The target was the transcription elongation factor GreA from Bacteria, a protein that helps stalled RNA polymerase resume work by prompting cleavage of the transcript; the chain used may be one domain of it. Residues were numbered sequentially along each chain.

Target sequence: MGTHYITRKGYERLHEQLAELRAEQPLVRDRIAVARELGDLSENAEYHAAREEMTMLMYKIDSLEAKINSCRIVEEEEIDISSVRFFTKVTLMDLKQKKEKVFKLVSAEDMDIASGRISIQSPLAKGLIGKKVGEKTKITVPAGELEFEILKIEKYFDQQD

The starting design was a minibinder of 69 residues.

Starting design: GIEIEAEFKNKNGDILTAKIIIRKDGENEYTIDAEAKWPGKPPKKFRVNVKEDKLEDALDYVVLFIRLL

A model of the two together, with the target as the first chain:
Amino acid sequence: MGTHYITRKGYERLHEQLAELRAEQPLVRDRIAVARELGDLSENAEYHAAREEMTMLMYKIDSLEAKINSCRIVEEEEIDISSVRFFTKVTLMDLKQKKEKVFKLVSAEDMDIASGRISIQSPLAKGLIGKKVGEKTKITVPAGELEFEILKIEKYFDQQD
Amino acid sequence: GIEIEAEFKNKNGDILTAKIIIRKDGENEYTIDAEAKWPGKPPKKFRVNVKEDKLEDALDYVVLFIRLL
């Protein structure tokens, strides 16, 4: 798994999510303990449900910990706008529609279709990353081809619109 | 509400069909419901909620996202 670039706010949100998941562990543990007192464990539906919930919870915790361990916090000063990259706002000319479009390259956690926030790992972002102002790019997608010209690149940091 | 139907072709001539429904939910609230289907595949659906001043841009992004499915 490669490096996961993230803002400080995004990193803090991941840690908040982890703390919430960890806070659930004693609650589920108590459910398991209570269910044991209901008798035959092999036929106890509440016991089995609680055990399955714990298994899923531990998987979620492990997955989130791995993600946090792969994070690199990016500061605004590190963002180089000489080309399209993570945490840039890109103004494009759609060469087929002859209409300007704006995309913001963000972490997957901050993706939002309606506002043009796309994941830096998406096929669309991959076709834009590395391009400079004035360059054209053709991106093949399942429903045809997109042709863009890069008009402007700006920093897009801390989700300020 | 407004209903938009669209078709997009790939290089092989397969046709992606799309249906987009725009509804006003309140004074300054809109919902865009989108459904997209390739032949022989289950339809994919998604919904976004936006304010009026972002509606046109959001629709443009939705149409683009459909083409990426």

The structures and the rankings were all computed, and no experiment stands behind them.

In the starting model, the binder laid one helix and parts of its sheet against a mixed surface of the target. On the helix, Leu64 packed on the target's Phe103 and Leu146, Phe65 on Ile113, Ala58 on Ala114, and Leu68 on Leu124 and Val141. Tyr61 covered a run of residues from Val102 to Gly116, and its side chain hydrogen-bonded to the backbone of Val102. Asp60 formed a salt bridge with Lys99. Arg67 packed on Ala143, shared a backbone-to-backbone hydrogen bond with it, and reached the backbone of Glu145 with its side chain. Away from the helix, Trp38, in a loop, packed on Pro142 and Ala143, while the strand residues Phe46 and Val48 packed on Ile113 and Ala114. This design was the first parent.

Trial 1 placed methionine in place of Leu64 and leucine in place of Phe65. The pair ranked far worse than the parent, which was kept. Leu64 had packed on Phe103 and Leu146 of the target, and Phe65 on Ile113. The variant gave no pose reliable enough to show what replaced those contacts, so the two effects could not be separated. Loss of the aromatic ring at 65 may have contributed.

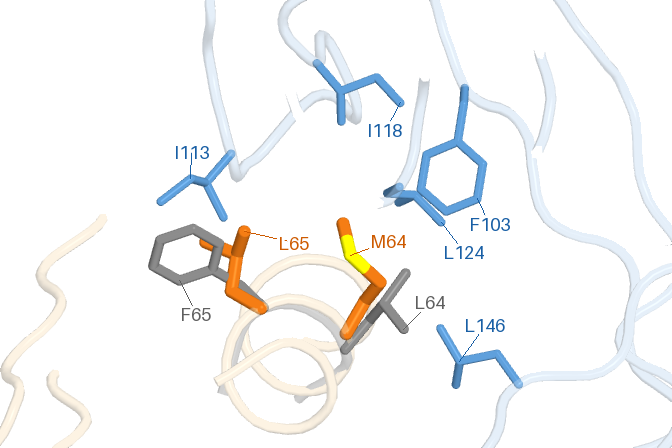
Methionine in place of Leu64 and leucine in place of Phe65, laid onto the earlier design's pose, with the old side chains gray, the new ones orange and the target's residues, including Phe103, Ile113 and Leu146, blue. Throughout, dashed lines are the polar contacts of just the one model drawn; the description keeps to bonds found in a majority of the models.

Trial 2 combined tyrosine in place of Glu5 with glutamine in place of Leu68. It ranked better, and the double variant became the parent. Residue 5, on the first strand, had no steady contact with the target before or after. At the end of the helix, Leu68 had packed on Leu124 and Val141; Gln68 packed on Pro123 and Val141, and its side chain hydrogen-bonded to the backbone of Leu124. A likely reason is that glutamine is long enough to keep touching this surface while adding a polar group, though the trial did not isolate it from Tyr5.

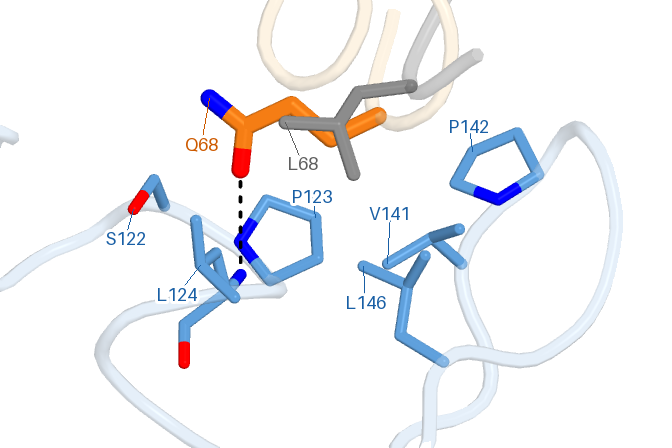
Glutamine in place of Leu68, with the target's Pro123, Leu124 and Val141 among the residues drawn.

In trial 3, leucine in place of Val48 was paired with phenylalanine in place of Tyr61. This ranked far worse, and the parent stood. Val48 had packed on the target's Ala114, and Tyr61 on several residues between Val102 and Gly116, with its hydrogen bond to the backbone of Val102. Phenylalanine has no hydroxyl and could not have kept that bond, which may be part of the cost. With no dependable pose, the share owed to Leu48 stayed unknown.

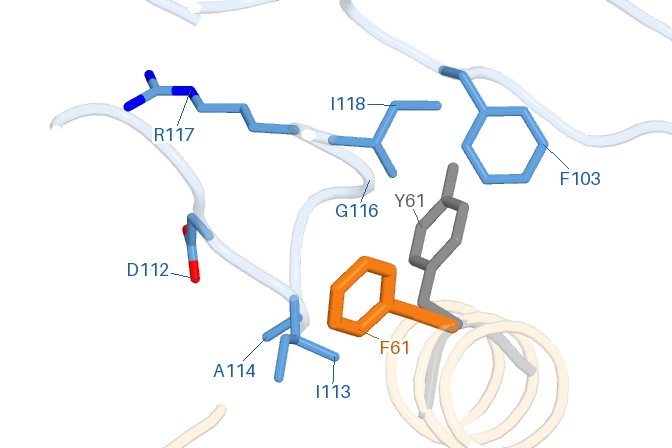
Phenylalanine in place of Tyr61, laid onto the earlier design's pose, with the target's Phe103, Ala114 and Gly116 among the residues drawn.

Trial 4 brought in glycine in place of Asp60 and tryptophan in place of Gln68. Again the result ranked far worse, and neither replacement was carried forward. Asp60 had held a salt bridge with Lys99 and packed on Lys101; glycine has no side chain to do either. Gln68 had been bonded to the backbone of Leu124. The model offered no trustworthy view of Trp68, so its own effect could not be judged.

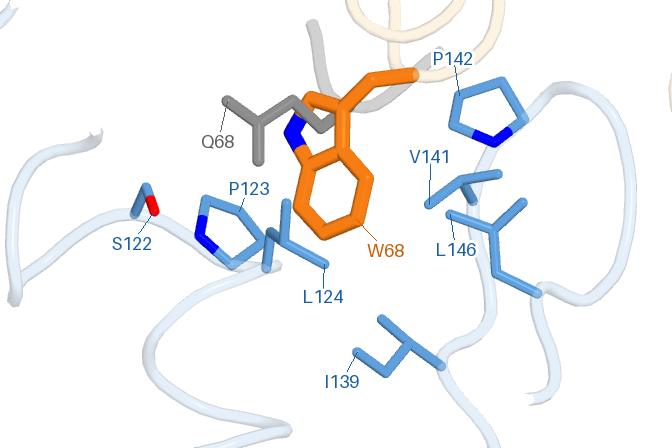
Tryptophan in place of Gln68, laid onto the earlier design's pose, with the target's Pro123, Leu124 and Val141 among the residues drawn.

Trial 5 made a single replacement, asparagine in place of Tyr61. It ranked better and became the parent. The broad packing of Tyr61 disappeared, along with its bond to the backbone of Val102. In exchange, the side chain of Asn61 hydrogen-bonded to the backbone of Ala114, and the neighboring Asp60 gained a salt bridge with Lys101. The smaller, polar side chain probably suited this spot because it could pair with exposed target backbone, even though it covered less surface.

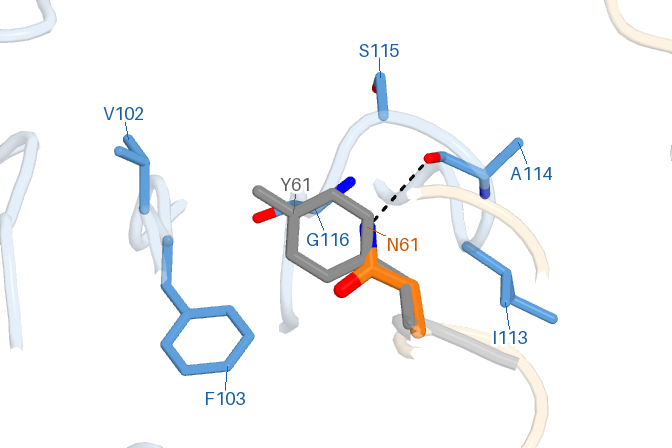
Asparagine in place of Tyr61, with the target's Val102, Phe103 and Ala114 among the residues drawn.

Trial 6 introduced alanine in place of Glu56 and serine in place of Arg67, and it ranked far worse than the parent, which stayed in place. Glu56 had formed a salt bridge with the target's Lys99; Ala56 had no steady contact. Ser67 kept the backbone-to-backbone bond with Ala143 but lost the packing there and the side-chain bonds to the backbone of Ala143 and Glu145. Asp60 also lost its salt bridge with Lys101. Both new side chains were probably too short to replace what had been removed, but the trial could not divide the loss between them.

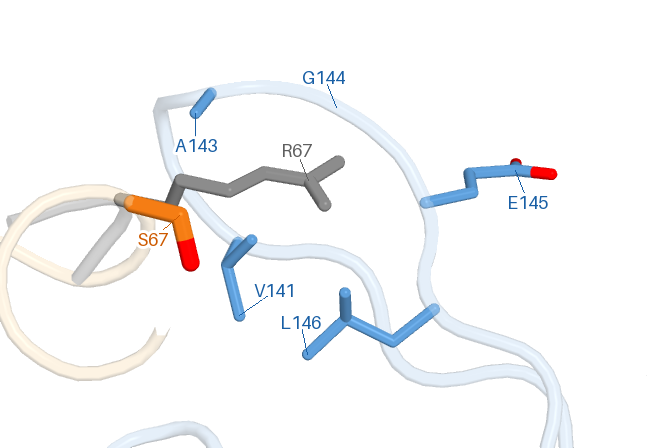
Serine in place of Arg67, with the target's Val141, Ala143 and Glu145 among the residues drawn.

Trial 7 tried isoleucine in place of Trp38 together with threonine in place of Asn61. The parent was retained, because the pair ranked far worse. Trp38 had packed on Pro142 and Ala143, and Asn61 had bonded to the backbone of Ala114. No reliable pose showed how either newcomer sat. Isoleucine lacks tryptophan's broad aromatic surface, a plausible but unisolated part of the result.

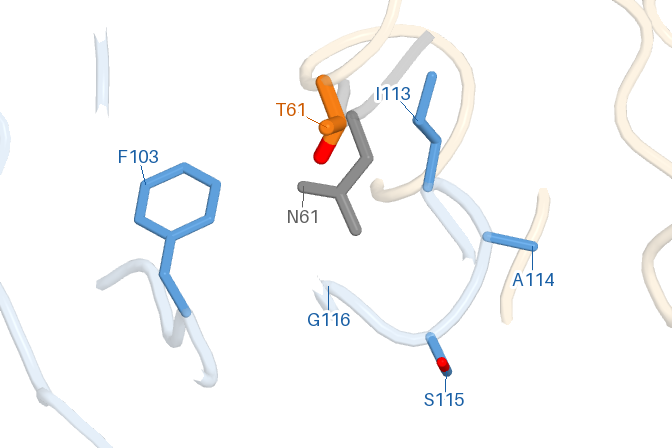
Threonine in place of Asn61, with the target's Ile113, Ala114 and Ser115 among the residues drawn.

For trial 8 the replacements were isoleucine in place of Phe8 and glutamine in place of Leu69. They ranked far worse together, leaving the parent unchanged. Ile8, on the first strand, still packed on the target's Ala143, as Phe8 had, and residue 69 made only slight contact with Pro142 in both versions. Arg67 lost its side-chain bond to the backbone of Ala143. That change alone does not account clearly for so large a drop.

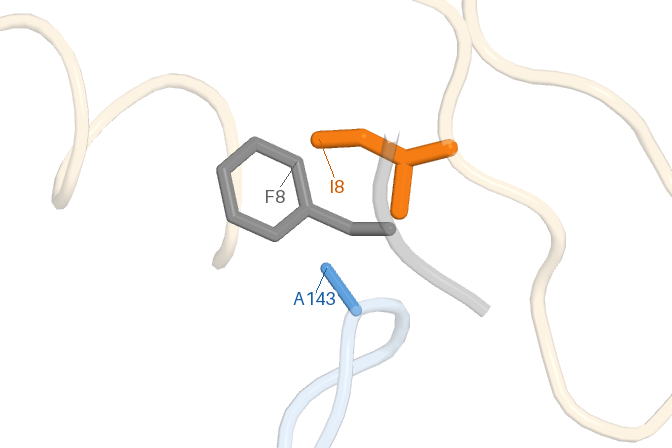
Isoleucine in place of Phe8, with the target's Ala143 drawn.

Trial 9 set glutamate in place of Phe8 and valine in place of Phe65. The outcome was far worse than the parent, and both were dropped. Glu8 made only slight contact with Ala143, where Phe8 had packed. Val65 still packed on Ile113 but no longer on Met111. Arg67 lost its side-chain bonds to the backbone of Ala143 and Glu145, while Asn61 shifted its bond from the backbone of Ala114 to that of Ile113. Exchanging a large nonpolar ring for a charged group at 8, and for a smaller side chain at 65, probably weakened the predicted packing.

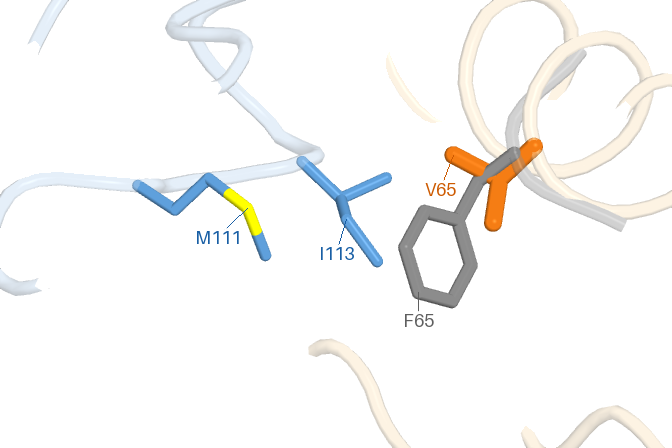
Valine in place of Phe65, with the target's Met111 and Ile113 drawn.

Trial 10 joined leucine in place of Asn10 with histidine in place of Phe46. It ranked far worse, so the parent held. Leu10 actually gained packing on Pro142 and Ala143, which Asn10 had hardly approached, and His46 still packed on Ile113. Elsewhere, Trp38 lost its packing on Ala143, Asp60 its salt bridge with Lys101, and Phe65 its contact with Met111. The new contact may have come at the expense of these neighbors, though which replacement disturbed them is unclear.

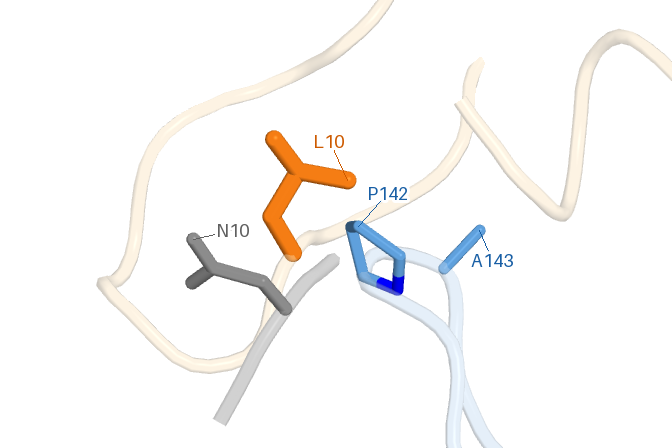
Leucine in place of Asn10, with the target's Pro142 and Ala143 drawn.

Trial 11 changed one residue, with serine in place of Gln68. It ranked far worse, and glutamine remained in the parent. Gln68 had packed on Pro123, Leu124 and Val141 and bonded to the backbone of Leu124; Ser68 made only faint contact with this area and lost the bond. Serine is also polar, so the likely shortfall was length.

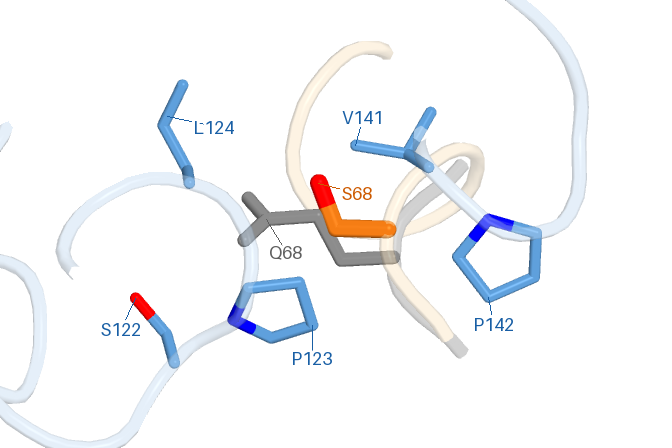
Serine in place of Gln68, with the target's Pro123, Leu124 and Val141 among the residues drawn.

Trial 12 also made one replacement, alanine in place of Leu69. This ranked worse, and the parent was kept. Both side chains made only marginal contact with Pro142. Val48 and Asn61 even gained contacts with Ile113, so the contacts do not explain the decline.

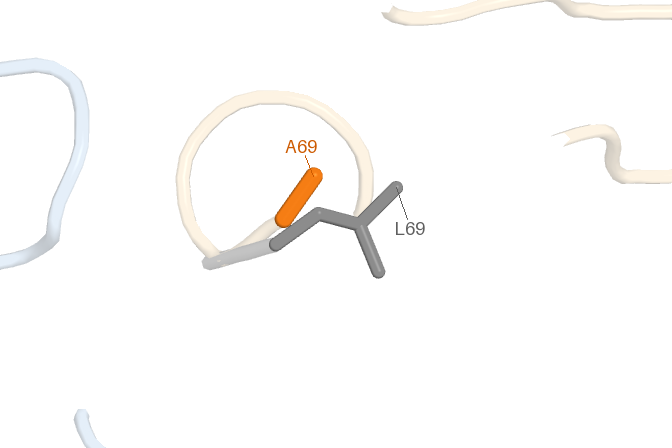
Alanine in place of Leu69, with no target residue close enough to be drawn.

Trial 13 paired methionine in place of Phe8 with glutamate in place of Leu16. Together they ranked far worse, and the parent did not change. Met8 made slight contact with Ala143 where Phe8 had packed, and Glu16, on the second strand, moved its own weak contact from Ala143 to Pro142. Trp38 lost its packing on both of those target residues, and Asp60 its salt bridge with Lys101. A charged side chain beside this small nonpolar patch was probably unhelpful, but Met8 may have mattered as much.

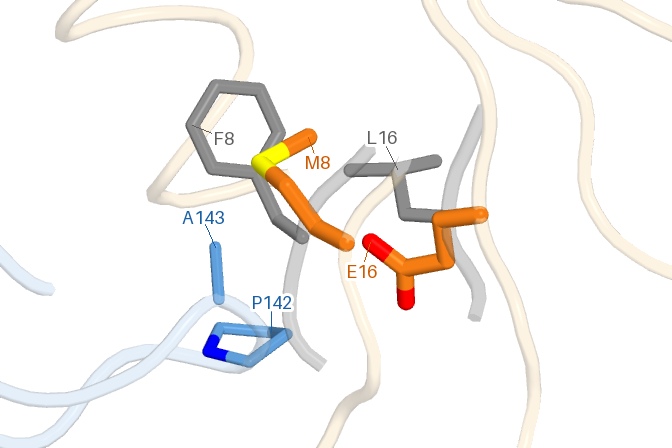
Methionine in place of Phe8 and glutamate in place of Leu16, with the target's Pro142 and Ala143 drawn.

Trial 14 put isoleucine in place of Ala58. It ranked worse than the parent and was not adopted. Ile58 still packed on Ala114, but the side chain of Asn61 now bonded to the backbone of Ile113 instead of Ala114. The bulkier residue may have crowded this part of the helix.

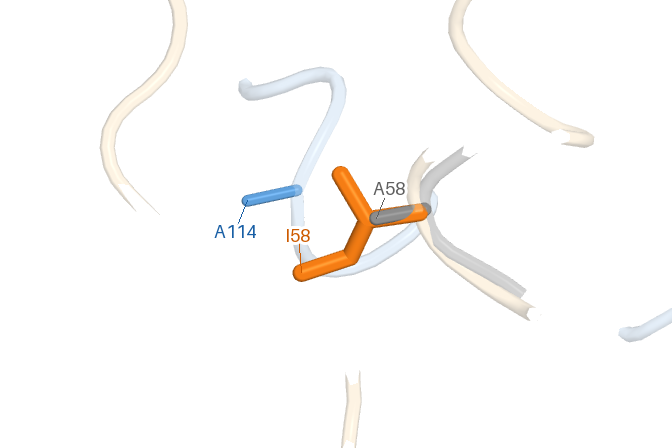
Isoleucine in place of Ala58, with the target's Ala114 drawn.

Trial 15 combined isoleucine in place of Leu64 with methionine in place of Arg67. The pair ranked better and became the new parent. Ile64 kept the packing on Phe103, lost that on Leu146 and packed on Lys101. Met67 gave up Arg67's side-chain bonds to the backbone of Ala143 and Glu145, kept the backbone-to-backbone bond with Ala143, and packed on Val141, Ala143 and Leu146. A long, uncharged side chain probably fitted these nonpolar neighbors well, but the gain belonged to the pair.

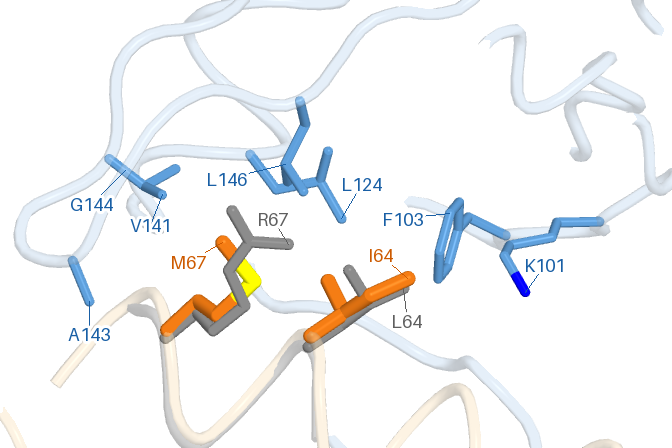
Methionine in place of Arg67 and isoleucine in place of Leu64, with the target's Phe103, Val141, Ala143 and Leu146 among the residues drawn.

In trial 16, tyrosine in place of Leu59 accompanied tyrosine in place of Phe65. The parent survived, as this version ranked far worse. Residue 59 had no steady contact with the target in either form, and Tyr65 still packed on Ile113. Leu16 lost its packing on Ala143, which seems too little to explain the size of the fall.

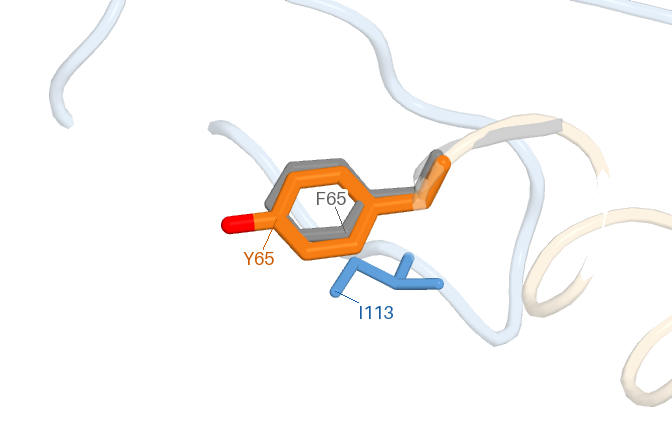
Tyrosine in place of Phe65, with the target's Ile113 drawn.

Trial 17 used threonine in place of Lys9 and, once more, tyrosine in place of Phe65. It ranked about the same as the parent, which was kept. Thr9 retained a slight contact with Ala143 but lost the one with Gly144, and Tyr65 packed on Ile113 as phenylalanine had. Tyrosine keeps the aromatic ring, which may be why it was tolerated here. This also hinted that Tyr59 was the larger problem in the previous trial, without proving it.

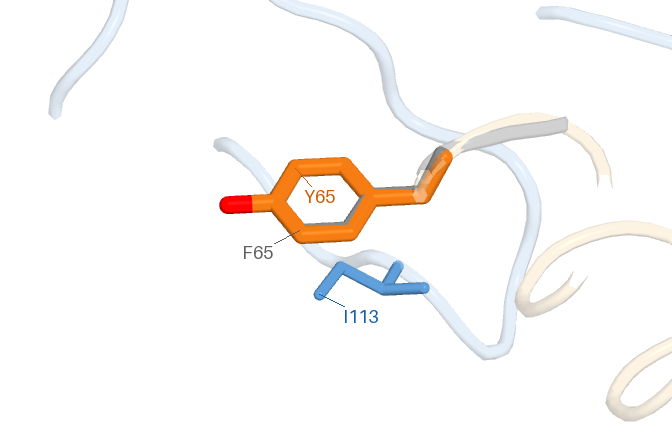
Tyrosine in place of Phe65, with the target's Ile113 drawn.

Trial 18 replaced a single side chain, with phenylalanine in place of Trp38. It ranked far worse, and tryptophan stayed. Trp38 had packed on Pro142 and Ala143; Phe38 only grazed Pro142, and Met67 lost its contact with Val141. Phenylalanine is aromatic but smaller, so the size of tryptophan probably mattered.

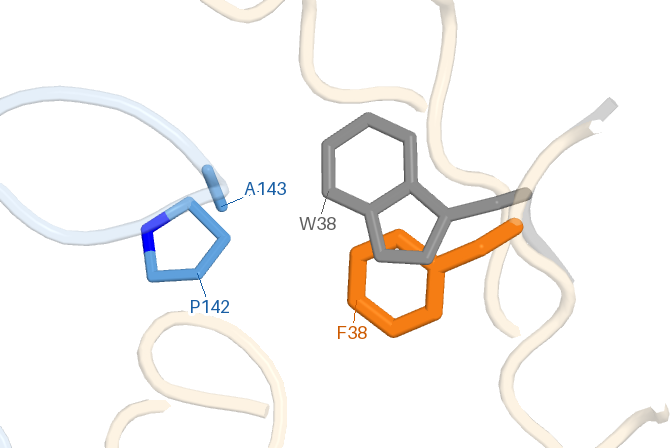
Phenylalanine in place of Trp38, with the target's Pro142 and Ala143 drawn.

The best design overall was therefore the parent set in trial 15, carrying Tyr5, Asn61, Ile64, Met67 and Gln68. It ranked far better than the starting design, and its interface was modelled with confidence.

Final design: GIEIYAEFKNKNGDILTAKIIIRKDGENEYTIDAEAKWPGKPPKKFRVNVKEDKLEDALDNVVIFIMQL

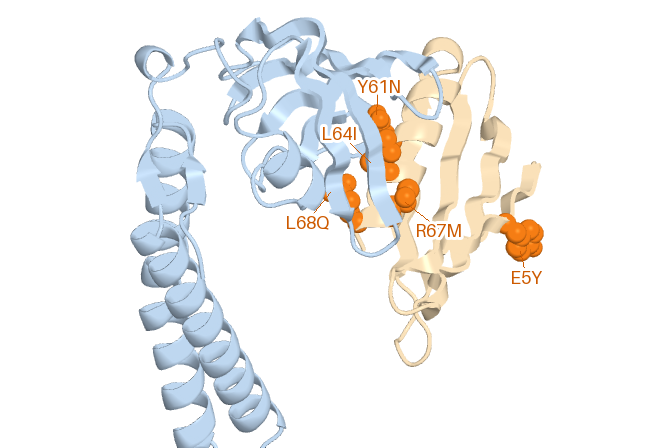
The whole final complex, with the target pale blue, the binder pale orange and the side chains that differ from the start shown as orange spheres.

For this target, the predictions favored a binder that covers the small patch at Pro142 and Ala143 with a large aromatic side chain. Tryptophan at 38 had the clearest support, since phenylalanine alone ranked far worse there. Phe8 also packed on Ala143, and isoleucine, glutamate and methionine all fared badly at that position, though always beside a second replacement. At 68, the predictions favored a side chain both long and polar, able to bond to the backbone of Leu124; serine failed on its own. At 61, asparagine, bonding to the backbone of Ala114, outranked the larger tyrosine.

Near Lys99 and Lys101, acidic side chains at 56 and 60 were favored, although their losses were tested only in pairs. At 67, a long nonpolar side chain suited Val141, Ala143 and Leu146, with isoleucine at 64 sharing the credit. An aromatic ring at 65 appeared to suit Ile113: tyrosine was tolerated in one pair, while leucine and valine appeared only in pairs that ranked far worse. Ala58 was best left small. The predictions advised against short replacements at 67 and 68, and gave reason for caution over charge at 8 and 16. They also warned that an added contact, as with Leu10, need not improve the whole.